What a Bradyrhizobium head-closure protein asks of an antibody

The target is a head-closure protein from Bradyrhizobium, possibly a single domain of it: MAINLDVLLQSPIFDFWAVDCTFVPLKSQPSASSYPGRGILNTYSTDVTALDGSLYSDQRTILDIRESEFAVLPMQNDHVIIPVDCNNVPKGEYQIVDAVSDGGGQTMLTIRKYETVI

The starting antibody, as its HC and LC variable domains, each numbered sequentially from its first residue: VH: EVQLVESGGGLVQPGGSLRLSCAASGFTLSNYAMSWVRQAPGKGLEWVSVIQDDGNTDYADSVKGRFTISRHNSKNTLYLQMNSLRAEDTAVYYCARTSPRGFVWGQGTTVTVSS VL: DIVMTQSPSFLSASVGDRVTITCRASQGNPHDLAWYQQKPGKAPKLLIYAGKYLLSGVPSRFSGSGSGTEFTLTISSLQPEDFATYYCQQRQGGYRWTFGQGTKLEIK

Backbone model:
Amino acid sequence: MAINLDVLLQSPIFDFWAVDCTFVPLKSQPSASSYPGRGILNTYSTDVTALDGSLYSDQRTILDIRESEFAVLPMQNDHVIIPVDCNNVPKGEYQIVDAVSDGGGQTMLTIRKYETVI
Amino acid sequence: EVQLVESGGGLVQPGGSLRLSCAASGFTLSNYAMSWVRQAPGKGLEWVSVIQDDGNTDYADSVKGRFTISRHNSKNTLYLQMNSLRAEDTAVYYCARTSPRGFVWGQGTTVTVSS
Amino acid sequence: DIVMTQSPSFLSASVGDRVTITCRASQGNPHDLAWYQQKPGKAPKLLIYAGKYLLSGVPSRFSGSGSGTEFTLTISSLQPEDFATYYCQQRQGGYRWTFGQGTKLEIK
């Protein structure tokens, strides 16, 4: 039995896990105002092999968004403001460093902390 | 330990020129948008100019054509070249690391334009 | 450009009072609004960003709210250290900003 990923990301599951945030469309819409949005925050670890054969852990913060909720999709170098600590992701301003669509209505935004204030 | 230290303020006659400097520490200045904001004596804050991380600049209409924002990346220093100064340019000038969330401010340097 | 108008320009209040400062923008943009506190001889200090979020380390007696073109900063119970001038700030898309004219809050 194959389950469509879009069905799993439909309103009840997405609504439960999504966190509210503010999207700052610096690249995608350079003259536009910031706007409210939401996504599912997760942190992932991947092992990276260095040239000497050693391993180290590379941490990634992913904000998963439903494409249908956006008139213009967020893209690399847009910012996102996360208003509260959530899922081991500290609140603050983040830069989108990568945006990858799954082809099924979801985009994975890789984000990194953008330090702006102390 | 983000710090911004402005310098280069002083007394100058109308029509004169002055260059302000802002030394940054605790971060790489060229990775961020940086602004100048000024405050005339007893008055409110006025945004003056920005230089973005990609090098693009913008100016408030009140200073456009007279002021030039720039930076020196290896010195980690922001500059404001002020030409054709007028009495209304008298203010404390703040350097700020600039983002959509908000500004991180220096302590300011005072410019007085007077005969 | 967005025009930001603060009211009142001047406010006299006592320790323990609840005060509200209003900022009106010519165009609505609550998600690009910030509030700053400035004491004499000092640089401004960020209190609230994106209209309602408190910066870490700012006392919980400060709060921000608003929608459309009207935004408020509320101090629920004034403390002696809260007497200062307060500014709203609006990002005008991209990398342009404008400030309100300020509200001076003085001890009665």
């Amino acid at each position: 039995m194959a389950i469509n990923l879009d069905v799993l990301l439909q309103s009840p599951i997405f609504d439960f896990w999504a966190v509210d945030c503010t999207f700052v469309p610096l690249k995608s819409q350079p003259s536009a105002s910031s706007y409210p949005g939401r996504g599912i925050l997760n942190t992932y670890s991947t092992d990276v092999t260095a040239l000497d054969g050693s391993l180290y852990s590379d941490q990634r913060t992913i904000l998963d968004i439903r494409e249908s909720e956006f008139a213009v999709l967020p893209m690399q170098n847009d910012h996102v403001i996360i208003p509260v600590d959530c899922n081991n992701v500290p609140k603050g301003e983040y830069q989108i460093v990568d945006a990858v669509s799954d082809g099924g209505g979801q985009t994975m935004l890789t984000i990194r902390k953008y330090e702006t204030v102390i | 330990e983000v710090q911004l230290v402005e310098s280069g303020g002083g007394l100058v006659q109308p029509g004169g020129s002055l260059r302000l400097s802002c030394a940054a520490s605790g971060f790489t200045l060229s990775n961020y948008a940086m602004s100048w904001v000024r405050q005339a004596p007893g008055k409110g804050l006025e945004w003056v100019s920005v230089i973005q991380d990609d090098g693009n600049t913008d100016y408030a209409d009140s200073v456009k054509g007279r002021f030039t924002i720039s930076r020196h990346n290896s010195k980690n220093t922001l500059y404001l070249q002020m030409n054709s100064l007028r009495a209304e340019d008298t203010a404390v000038y703040y350097c700020a690391r600039t983002s959509p969330r908000g500004f991180v401010w220096g302590q300011g340097t005072t410019v007085t334009v007077s005969s | 450009d967005i025009v930001m108008t603060q009211s009142p320009s001047f406010l006299s209040a006592s320790v323990g009072d609840r005060v509200t400062i209003t900022c009106r923008a010519s165009q609505g943009n609550p998600h690009d609004l910030a509030w700053y506190q400035q004491k004499p001889g000092k640089a401004p200090k960020l209190l609230i960003y994106a209209g309602k979020y408190l910066l870490s380390g700012v006392p919980s007696r400060f709060s921000g709210s608003g929608s459309g073109t009207e935004f408020t900063l509320t101090i629920s119970s004034l403390q002696p250290e809260d007497f200062a001038t307060y500014y709203c700030q609006q990002r005008q898309g991209g990398y342009r900003w404008t400030f309100g004219q300020g509200t001076k809050l003085e001890i009665k």

Every structure and every outcome here comes from computation on modelled interfaces; none was measured in an experiment.

1. Is the LC L54E variant a stronger binder than the starting template? No, it is predicted to be weaker, so the template stays as it is. L54 sits in CDR-L2, where it makes only slight contact with the target's K91. An acid near a lysine sounds attractive, but the model cannot place E54 with confidence, so the contacts do not tell us why the candidate loses.

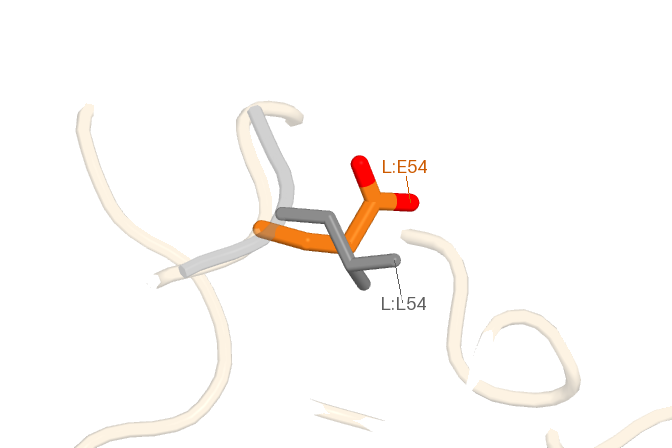
Close-up of LC L54E, with the old side chain in gray and the new one in orange; target residues would be blue, but none lies close enough to be drawn. Dashes in these pictures mark polar contacts in a single prediction; only those that persist from model to model count as bonds in the text.

2. Predict the consequence of HC R97K for target engagement. Probably stronger engagement, by the computed ranking, and K97 joins the template. In CDR-H3, the R97 side chain hydrogen-bonds to the backbone of the target's E115. K97 is modelled with only light contact to E115 and T116. The positive charge beside an acidic residue is kept, but the contacts do not explain the gain.

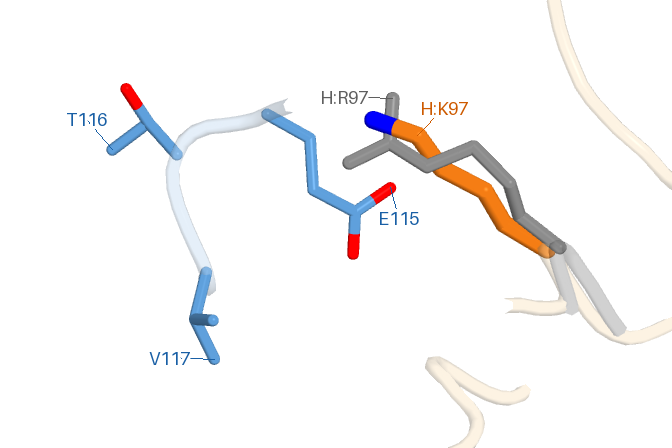
Close-up of HC R97K beside target residues E115, T116 and V117.

3. If HC V104M were made, would you call the result a stronger or weaker binder? Neither; it is predicted to be comparable to the template, which goes on unchanged. V104, late in CDR-H3, has no steady target contact in this template, whereas M104 packs against the target's V117. The longer nonpolar side chain finds a nonpolar partner, yet that contact seems to add little.

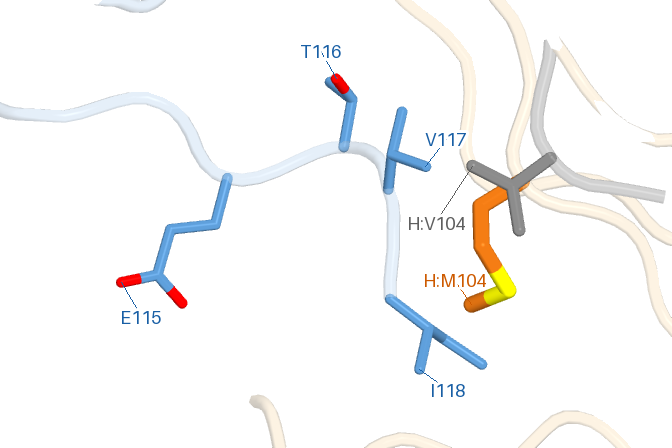
Close-up of HC V104M beside target residues E115, T116, V117 and I118.

4. Does LC P30E reduce the binder's affinity for the target? No, predicted affinity seems to increase, and E30 is carried forward. This one should puzzle you. Neither P30 nor E30, in CDR-L1, holds a steady contact with the target, and the neighboring LC N29 even loses its packing against the target's S33. Nothing in the contacts accounts for the improvement.

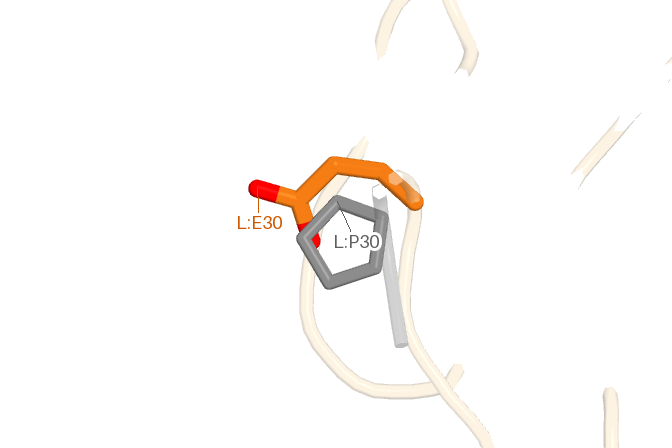
Close-up of LC P30E, where no target residue is close enough to be drawn.

5. Is the HC R101I variant a stronger binder than the template? Yes, it is predicted to be stronger, and I101 becomes part of the template. R101, in CDR-H3, packs against the target's E93 and hydrogen-bonds to it through its own backbone. I101 gives up that hydrogen bond but packs on I81, E93 and I118. Nearby, HC S99 gains packing on T116 and LC L55 on V117, while HC P100 loses its packing on E93. A likely reason for the gain is that a nonpolar side chain suits I81 and I118 better than a charged one.

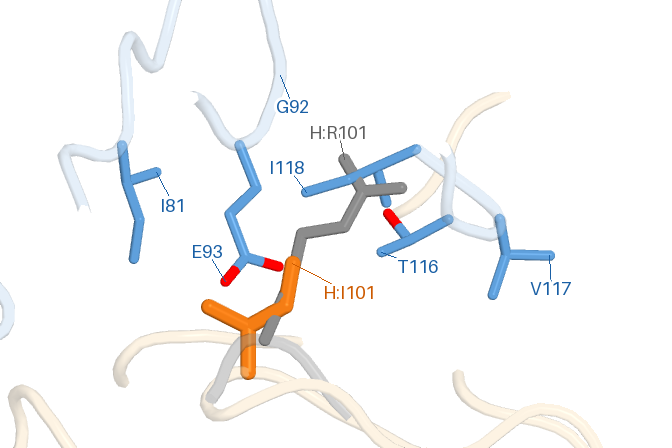
Close-up of HC R101I beside target residues I81, G92, E93, T116, V117 and I118.

6. Predict the consequence of HC P100E for target engagement. Probably weaker engagement, according to the model, so P100 stays. In CDR-H3, P100 packs on the target's V24, L26 and H79; E100 packs on V24 and I81, and its backbone hydrogen-bonds to E93. The neighbors shift too. HC K97 trades its hydrogen bond to the backbone of E115 for a salt bridge with that residue, HC S99 packs on E115 instead of T116, HC I101 gains a backbone hydrogen bond to E93, and HC V104 lets go of V117. The new polar contacts do not rescue the candidate, perhaps because a charged side chain is poorly matched to the nonpolar V24 and I81.

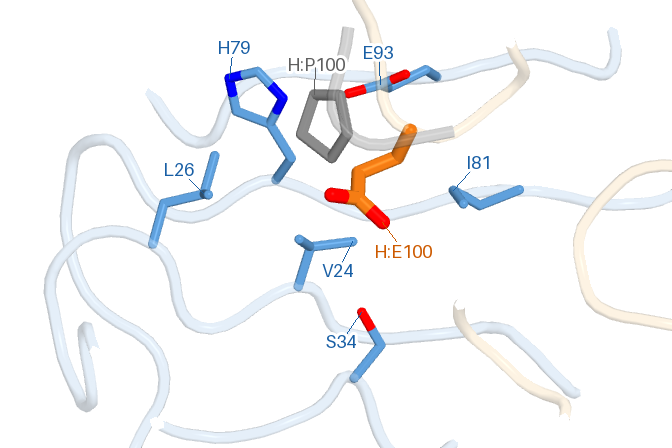
Close-up of HC P100E beside target residues V24, L26, S34, H79, I81 and E93.

7. If LC D32Y were made, would you call the result a stronger or weaker binder? Weaker, and by a large predicted margin; D32 is retained. This CDR-L1 aspartate packs on the target's S34 and hydrogen-bonds to both its side chain and its backbone. Y32 cannot be placed confidently, so its own contacts are unknown. The loss plausibly reflects swapping a small, charged hydrogen-bonding partner for a bulky aromatic one.

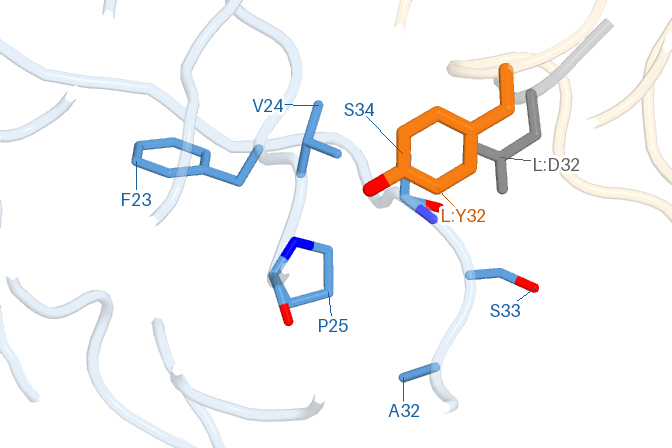
LC D32Y laid onto the earlier design's pose, near target residues F23, V24, P25, A32, S33 and S34.

8. Does LC G93L reduce the binder's affinity for the target? Yes, predicted affinity seems to fall a long way, and the template keeps G93. In CDR-L3, G93 only grazes the target's P30, S31 and A32. The model gives no reliable placement for L93. Since glycine has no side chain, one reasonable inference is that leucine brings more bulk than this spot can take.

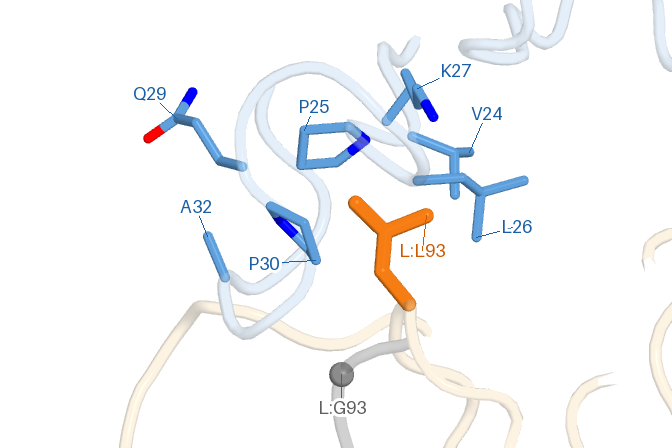
LC G93L laid onto the earlier design's pose, near target residues V24, P25, L26, K27, Q29, P30 and A32.

9. Is the LC Y49S variant a stronger binder than the template? No, it is predicted to be weaker, and Y49 remains. Y49 is a framework residue, yet it packs on the target's I81 and I118. S49 reaches nothing steadily. HC V2 picks up packing on I118, but HC I101 loses its hold on I81. Serine is probably too small and too polar to replace the tyrosine's broad nonpolar contact.

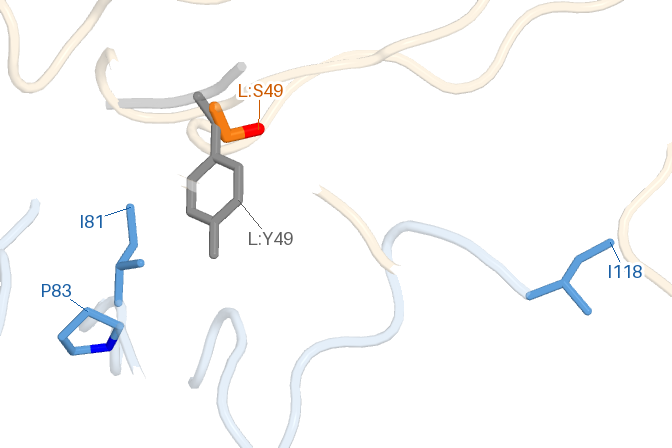
Close-up of LC Y49S beside target residues I81, P83 and I118.

10. Predict the consequence of HC S99A for target engagement. Probably no change in engagement, as computed, so the template stands. S99, in CDR-H3, hydrogen-bonds to the target's E93 and packs on Y114 and T116. A99 keeps the packing and loses the hydrogen bond. Meanwhile HC P100 packs on E93, and HC I101 gains a backbone hydrogen bond to E93 and packing on T116. Those gains may offset the loss.

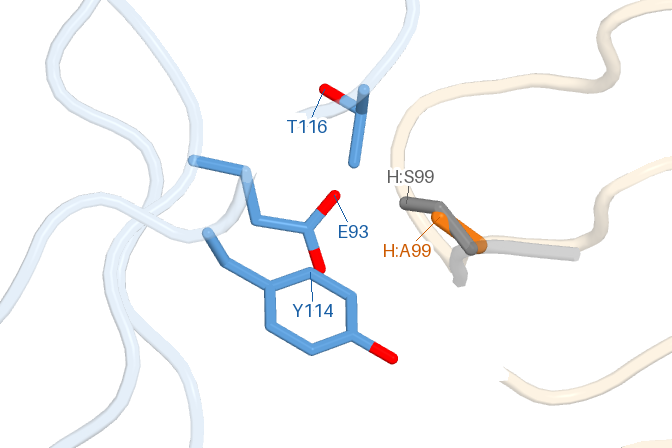
Close-up of HC S99A beside target residues E93, Y114 and T116.

11. If LC R91S were made, would you call the result a stronger or weaker binder? Weaker, and the predicted drop is large; R91 stays in the template. R91, in CDR-L3, hydrogen-bonds to the target's S34. S91 has no confident placement. Serine can still hydrogen-bond, but it is much shorter and may not reach as arginine does.

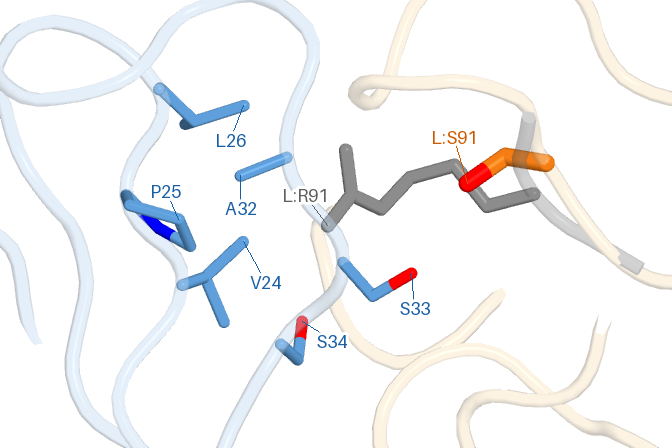
LC R91S laid onto the earlier design's pose, near target residues V24, P25, L26, A32, S33 and S34.

12. Does HC I101Y reduce the binder's affinity for the target? Yes, predicted affinity seems to decrease greatly, so I101 is kept. I101 packs on the target's I81, E93 and I118, while Y101 packs on V24 and I81. Tyrosine is larger and carries a polar hydroxyl, and it seems to fit this pocket of contacts less well than the compact, nonpolar isoleucine.

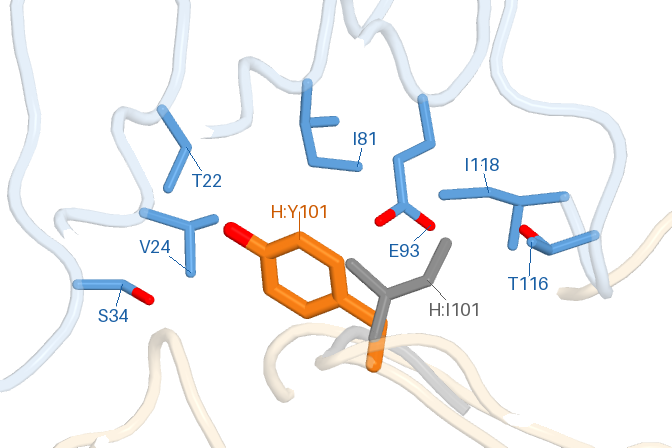
Close-up of HC I101Y beside target residues T22, V24, S34, I81, E93, T116 and I118.

13. Is the LC Y53Q variant a stronger binder than the template? No, the two are predicted to be equivalent, and Y53 stays. In CDR-L2, both Y53 and Q53 pack on the target's P83. An aromatic ring does not seem essential for this contact.

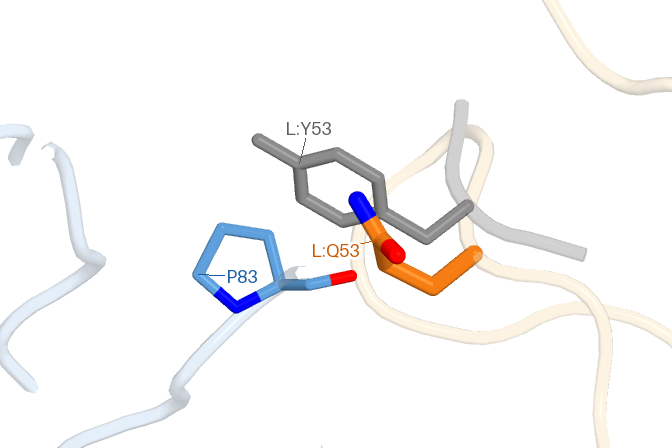
Close-up of LC Y53Q beside target residue P83.

14. Predict the consequence of HC Y32V for target engagement. Probably no change in engagement, by the model's reckoning, and the template keeps Y32. This CDR-H1 tyrosine packs on the target's Y114; V32 only brushes Y114 and E115, and LC L55 loses its packing on V117. The tyrosine's contact therefore appears to contribute little.

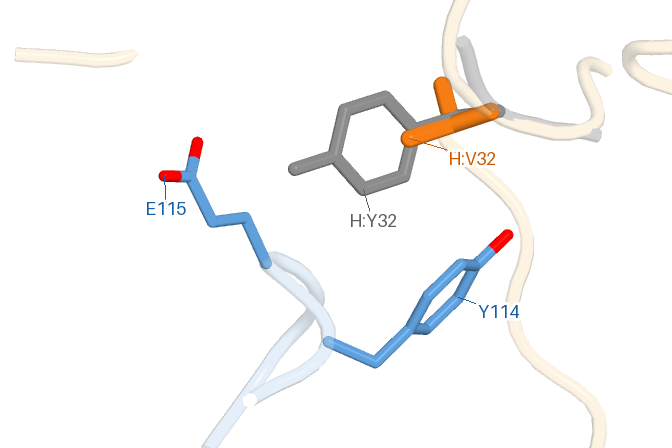
Close-up of HC Y32V beside target residues Y114 and E115.

So the overall best is the template carrying HC R97K, LC P30E and HC R101I. It is predicted to be far better than the start, with moderate confidence in its modelled interface.

The final antibody, HC and LC: VH: EVQLVESGGGLVQPGGSLRLSCAASGFTLSNYAMSWVRQAPGKGLEWVSVIQDDGNTDYADSVKGRFTISRHNSKNTLYLQMNSLRAEDTAVYYCAKTSPIGFVWGQGTTVTVSS VL: DIVMTQSPSFLSASVGDRVTITCRASQGNEHDLAWYQQKPGKAPKLLIYAGKYLLSGVPSRFSGSGSGTEFTLTISSLQPEDFATYYCQQRQGGYRWTFGQGTKLEIK

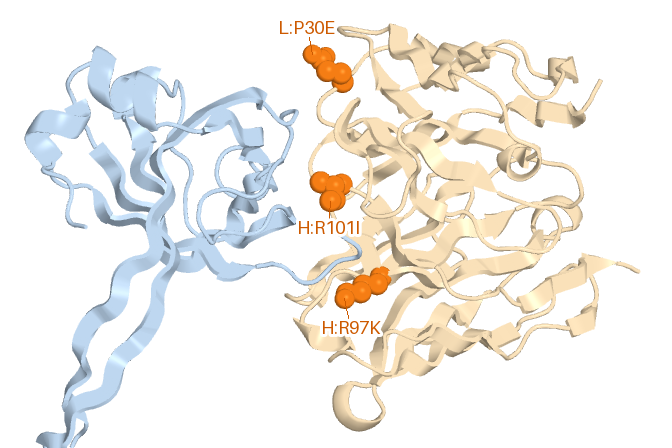
The whole final complex, with the target in pale blue, the binder in pale orange and the side chains that differ from the start as orange spheres.

What does this target want from a binder? The predictions favor a compact, nonpolar side chain at HC 101, facing I81 and I118: isoleucine outranks both arginine and tyrosine there. They favor keeping LC Y49 against the same two residues, and HC P100 over glutamate near V24 and L26. Around S34, they favor the hydrogen-bonding side chains of LC D32 and R91.

At HC 97, lysine is preferred to arginine beside E115, and at LC 30 glutamate is preferred to proline, though the contacts explain neither choice. HC 32, 99 and 104 and LC 53 tolerate the single substitutions tried, which makes them reasonable places to vary for other purposes.

What should you avoid? On these predictions, bulk at LC G93, an acid at LC 54 or HC 100, and the loss of the LC side chains that meet S34, I81 and I118.